# Fitting a two-helix minibinder to a sulfate adenylyltransferase domain

The surface covered by this binder was a stretch of largely hydrophobic β-strands, bordered by short helices and by loops bearing charged side chains. It belongs to the sulfate adenylyltransferase subunit 1 domain protein of *Mycobacteroides abscessus*.

Target sequence: MDASRGDLIASLDVPDPVSELDGTVCWLADKPLKAGARLLLKHGTRTVPAIIGALVERFDEQNLSADPAPESLELNDIGQISIRLAEAISVDEYVDDRTAGSFLLIDPSSGNTLAAGLVGNALRAVELNRA

Starting binder, 66 residues: SKKLKRIFFIIFRRGFKGFRKYVLKKRKKAKNEEEREENEEEILEEFLELVEEFIKELKQYKKKKQ

Backbone model:
Amino acid sequence: MDASRGDLIASLDVPDPVSELDGTVCWLADKPLKAGARLLLKHGTRTVPAIIGALVERFDEQNLSADPAPESLELNDIGQISIRLAEAISVDEYVDDRTAGSFLLIDPSSGNTLAAGLVGNALRAVELNRA
Amino acid sequence: SKKLKRIFFIIFRRGFKGFRKYVLKKRKKAKNEEEREENEEEILEEFLELVEEFIKELKQYKKKKQ
Repeated sequence: MDASRGDLIASLDVPDPVSELDGTVCWLADKPLKAGARLLLKHGTRTVPAIIGALVERFDEQNLSADPAPESLELNDIGQISIRLAEAISVDEYVDDRTAGSFLLIDPSSGNTLAAGLVGNALRAVELNRA
Repeated sequence: SKKLKRIFFIIFRRGFKGFRKYVLKKRKKAKNEEEREENEEEILEEFLELVEEFIKELKQYKKKKQ
């Protein structure tokens, strides 16, 4: 089953692959993000099918608070989400490697970028001075 | 701390409004898959620069607060 990889480049050596990751994302699309969305995740040269598992938090800058378990992320929302991947990839948390700890979410039908994100919980990591 | 989290959200969100406009411009200009992939790399680099600027601001804030 190789169609799930979705990119033209042969697999690289990936010593610590994960098939699920958490990320802090900025939603860039007019169509709201909902749990269960089927998207592509681009990380480095890899583009793999992904399913959004949970919307963990949506950040509310007006109240300076985080809404738990939102029903959606809307345009310009920032949120914490969980992501399941069709195949494992090697990633770092953003605080350990800024490039290897970043990704895009892509619309499989249009190719448009739907979100940019950081692997892990970047806000918590910054609080602990790990970045 | 919640204060640092609030500062992070404010800075991060304001920068994202400008970043989104940048992404939309790139989307309209892409003519083929190769240009789309090049745009994706540029979009990610712009995003990372935004995040790094935010981290610099947080470090300066923490230094002043001691």

All structures and effects came from comparing computer predictions of the complex, and none was measured. Each candidate carried substitutions in the binder and was compared with the running best, initially the starting design.

## Candidate 1

E45->L with E52->F gave a large predicted loss. On binder helix 2, E52 had formed a salt bridge with target R98, while E45 had no steady partner. The candidate could not be placed reliably, so the missing charge pair was only a plausible cause.

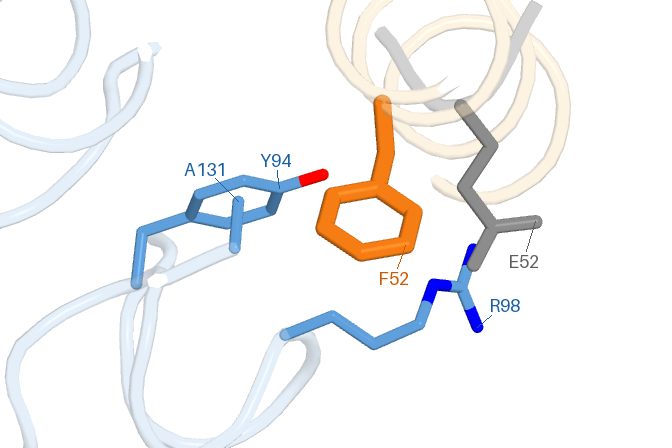
E52->F laid onto the earlier pose, with the old side chain gray, the new one orange, and target Y94, R98 and A131 blue. Here and below, any dashes link polar atoms that lie close in one sampled model; only those that persist from model to model count as bonds in the text.

## Candidate 2

F19->Y and L48->D were predicted to be severely damaging. F19, on helix 1, had rested against target L28 and A116, and L48 against target S102. No trustworthy pose emerged, but added polarity at either packing position may have been costly.

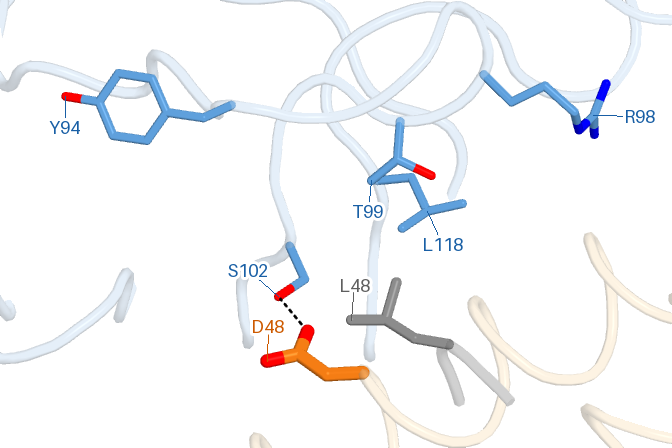
L48->D beside target Y94, R98, S102 and L118.

## Candidate 3

F12->Y, L48->F and I55->V were predicted to be tolerated, leaving the running best unchanged. Y12 kept target I78 and added F59 and E61, F48 reached target Y94, R98 and L118, and V55 traded target Y94 for A125 and V126. The pose shifted and binder R6 and F9 lost contacts, perhaps offsetting the new packing.

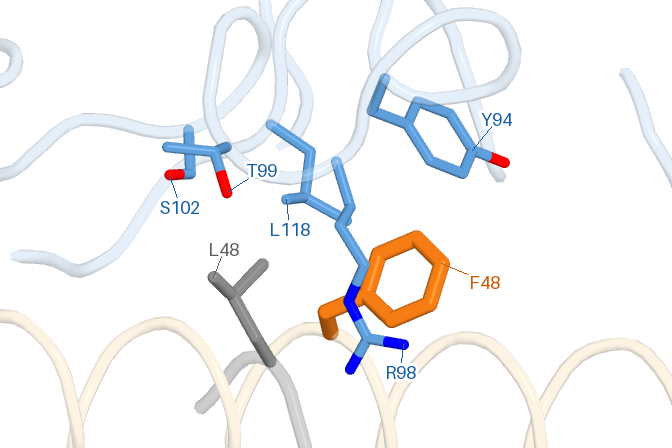
L48->F among target Y94, R98, S102 and L118.

## Candidate 4

Pairing R36->H with F47->Y brought a large predicted loss. R36 had touched target G111, and F47, midway along helix 2, had covered target A116, G117 and L118. A hydroxyl might be hard to bury on that nonpolar strand, but the pose was uncertain and neither substitution was isolated.

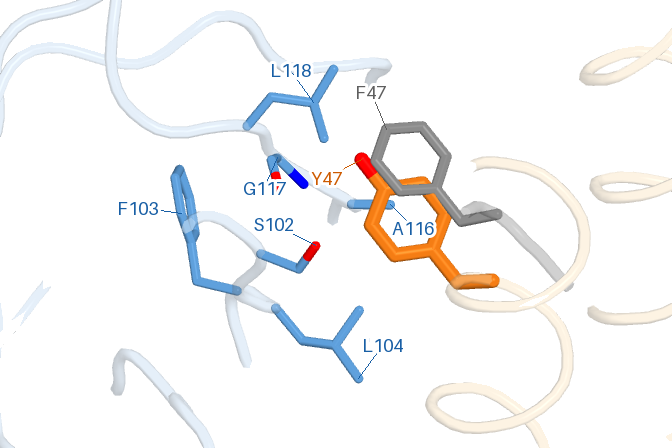
F47->Y near target L104, A116, G117 and L118.

## Candidate 5

R36->W with F47->V was predicted to be highly damaging. Again the binder found no dependable placement. Valine may have been too short to cover target G117 and its neighbours, or tryptophan may have fitted poorly by target G111.

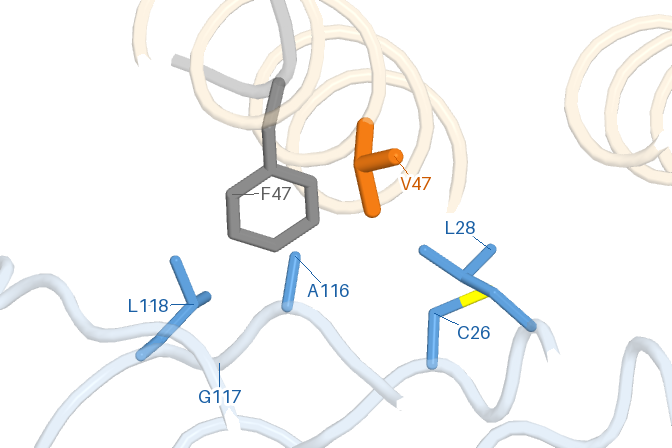
F47->V with target C26, L28, A116, G117 and L118.

## Candidate 6

R27->E alone produced a predicted gain and became the running best. The arginine had hydrogen-bonded to target N112 and the backbone of T113. Glutamate gave up the N112 bond, kept the packing there and the backbone bond, and added packing and a hydrogen bond to T113 itself. A carboxylate probably suited this loop because it can accept bonds from both a backbone amide and a threonine hydroxyl.

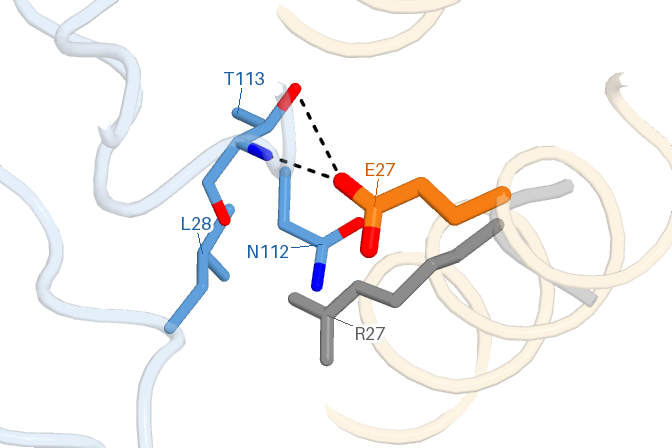
R27->E beside target L28, N112 and T113.

## Candidate 7

For R20->M with L48->F, the predicted loss was large. R20 had lain against target L28 and L75, bonded to the L28 backbone and paired with D30, while L48 had touched target Y94 and S102. Since F48 had been tolerated in candidate 3, suspicion fell on methionine or the combination, but there was no reliable pose to explain the result.

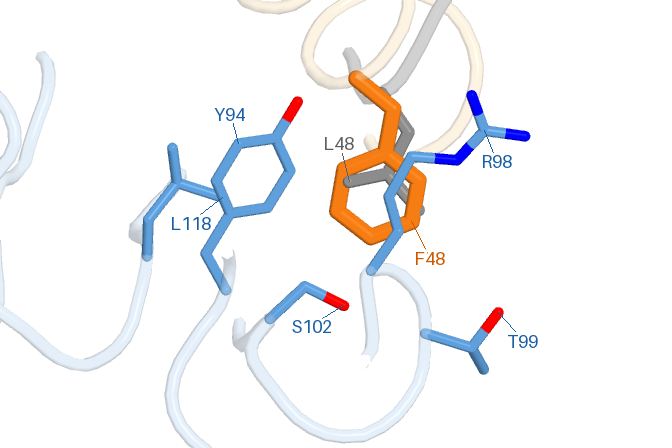
L48->F with target Y94, R98, T99, S102 and L118.

## Candidate 8

K5->Y and R20->F made no clear predicted difference and were not kept. Y5 added target S65 to the existing L64 contact. F20 still lay against target L28 and L75, without the salt bridge or backbone bond. Those polar links seemed dispensable here, unless the tyrosine compensated for them.

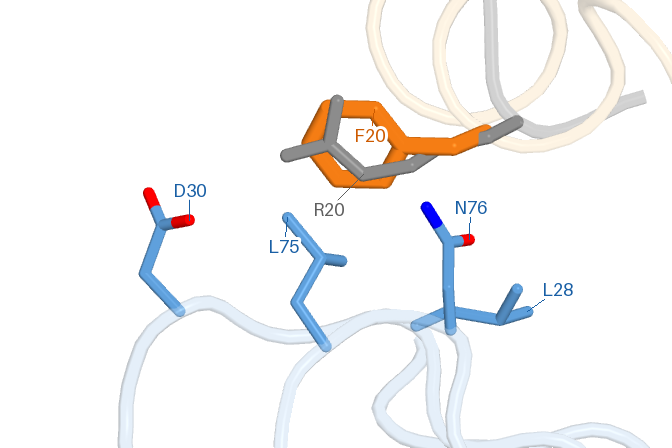
R20->F near target L28, D30, L75 and N76.

## Candidate 9

Together, R36->F, E45->S and E49->L were predicted to be damaging. F36 touched target G111 as arginine had, and binder positions 45 and 49 had no steady partner before or after. The contacts did not explain the loss.

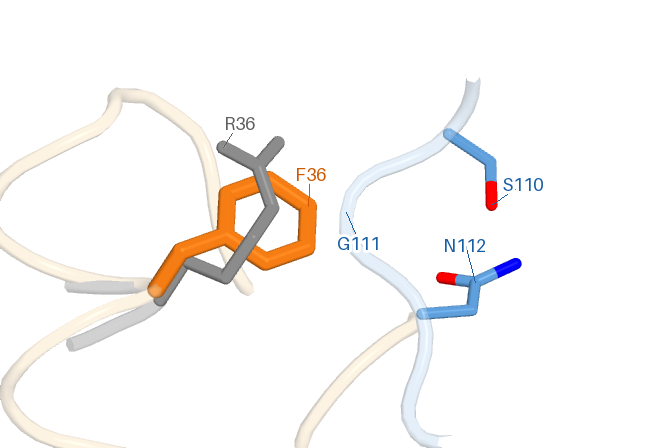
R36->F beside target S110, G111 and N112.

## Candidate 10

E40->N, E52->Y and K62->L led to a predicted loss. N40 gained a hydrogen bond to target T113 but lost the I106 contact and the K42 salt bridge. Y52 touched target R98 without pairing charges, and L62 let go of target N129. Any of these could have contributed.

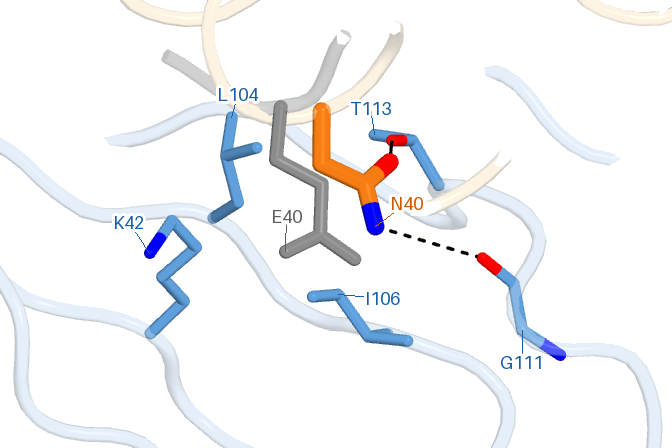
E40->N among target K42, L104, I106 and T113.

## Candidate 11

E40->L with E52->D was predicted to be tolerated, and the running best stood. L40 lost its salt bridge but preserved packing against target K42, L104 and I106, while D52 still paired with target R98. This suggested that filling the space at position 40 could matter more than charge.

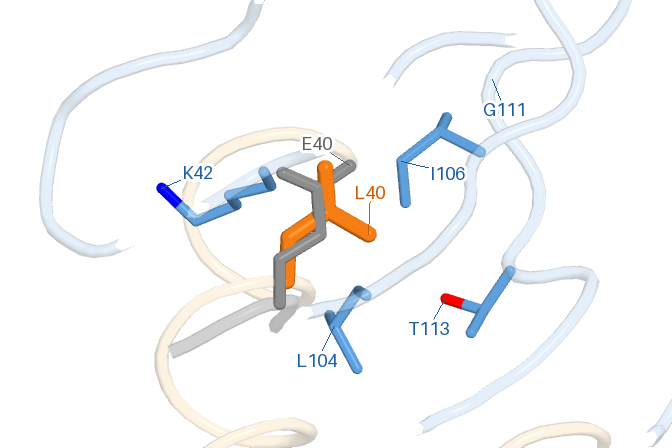
E40->L among target K42, L104 and I106.

## Candidate 12

F9->R, L44->D and K62->I caused a large predicted loss. L44 had packed across target S102, F103 and L104, whereas aspartate made only a hydrogen bond to S102. R9 gained a bond to the backbone of target Q62, and I62 lost target N129. Putting a charge into the leucine's site seemed the likeliest problem, though it was not tested alone.

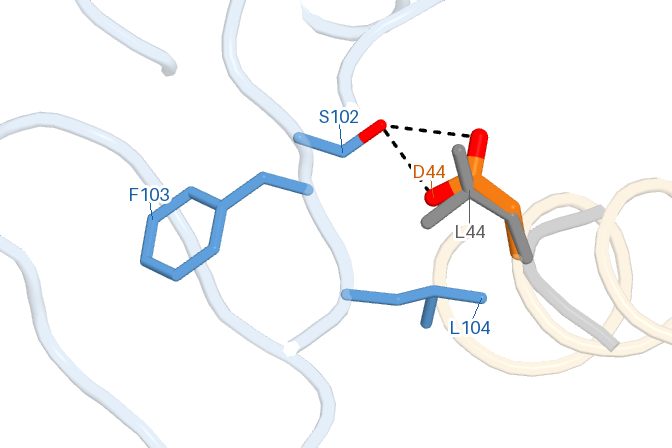
L44->D beside target S102, F103 and L104.

## Candidate 13

The combination of F16->N, E45->M and I55->V was predicted to be damaging. F16 had packed against target C26, L28 and N76, but asparagine only grazed C26 and N76. V55 left target Y94 and just brushed V126, while position 45 stayed unengaged. Thinner packing at two sites plausibly accounted for the loss.

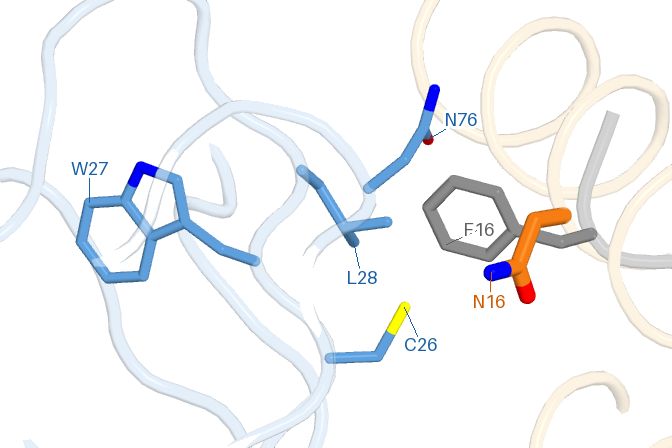
F16->N near target C26, W27, L28 and N76.

## Candidate 14

F16->L, E52->D and L58->V were predicted to be advantageous, and all three were carried forward. L16 sat against target C26 and I78, D52 retained the salt bridge to target R98, and position 58 had no steady contact either way. Elsewhere, binder K5 came close to the like-charged target R130. Leucine may have fitted the strands better than phenylalanine, but the credit could not be divided.

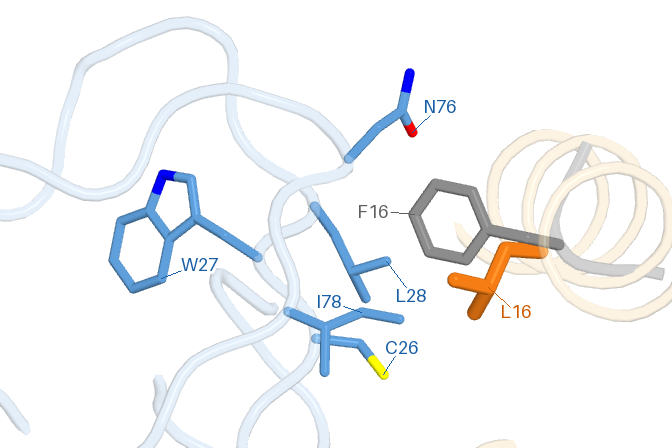
F16->L near target C26, L28, N76 and I78.

## Candidate 15

K5->Y with F54->I yielded a predicted gain and became the running best. Tyrosine removed the positive charge near target R130 and packed against target F59 and L123 as well as L64. I54 lost a marginal contact with target V126. Binder L4 now reached target V126 and E127, and binder F8 reached target A122. Better seating of the start of helix 1 was a reasonable explanation, although Y5 had brought no net gain in the different setting of candidate 8.

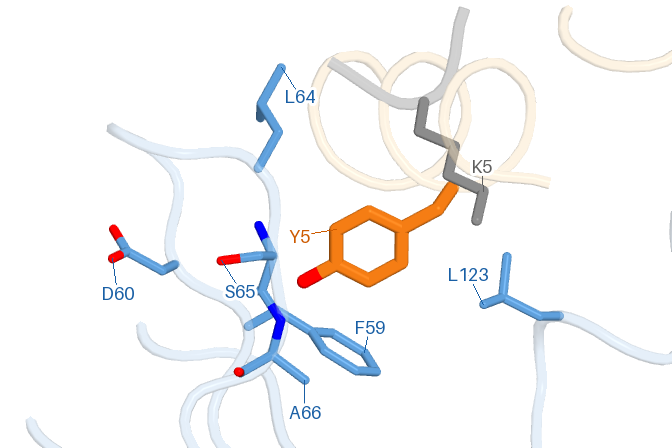
K5->Y, with the old binder laid onto the new pose, near target F59, L64 and L123.

## Candidate 16

With I10->S and I55->V came a predicted loss. I10 had no steady partner, and serine scarcely reached target E61. V55 exchanged target A125 and V126 for Y94 and A131. The contacts gave no clear cause, though serine may have weakened helix 1.

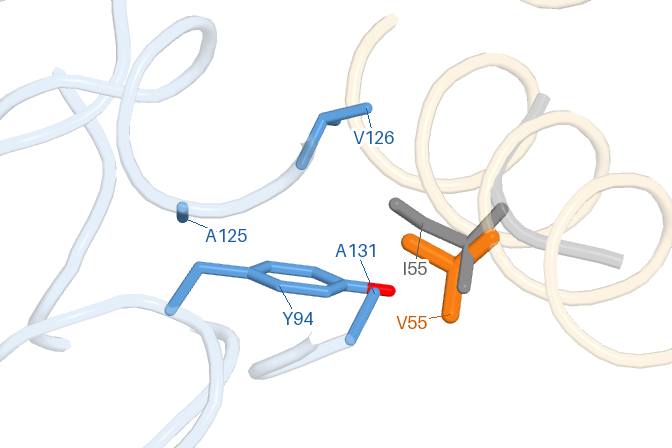
I55->V among target Y94, A125, V126 and A131.

## The resulting design and the target's preferences

Candidate 15 was the best overall, a large predicted gain over the start. It carried K5->Y, F16->L, R27->E, E52->D, F54->I and L58->V.

Final sequence: SKKLYRIFFIIFRRGLKGFRKYVLKKEKKAKNEEEREENEEEILEEFLELVDEIIKEVKQYKKKKQ

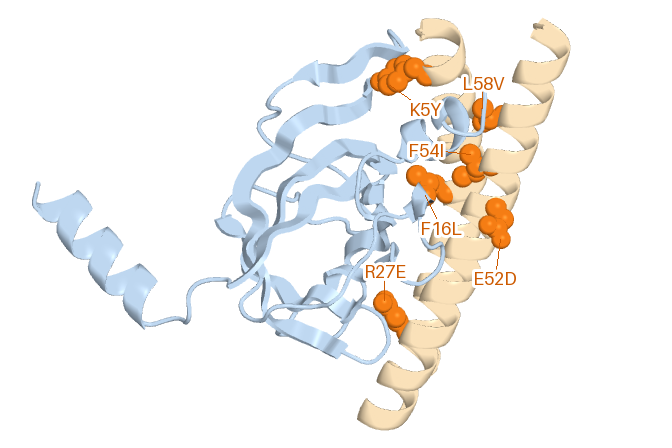
The final complex, with the target pale blue, the binder pale orange, and side chains that differ from the start as orange spheres.

The predictions favored a hydrophobic face spanning both binder helices. On helix 1, Y5, F8, F9 and F12 covered the region around target F59, I78 and L123, while L16 and F19 met target C26 and L28. On helix 2, I43, L44, F47, L48 and V51 covered the strands bearing target L104 and L118, along with nearby Y94.

Around that face, they favored glutamate at binder position 27 against target T113, the only substitution tested alone, and an acidic residue at 52 opposite target R98. The salt bridges at binder positions 20 and 40 appeared more negotiable, since phenylalanine and leucine, respectively, kept the packing in tolerated candidates.

The predictions argued against small polar or charged residues at binder positions 16, 44 and 48, and against replacing binder F47 or R36. Each of those warnings rested on candidates with several substitutions, so none was established in isolation.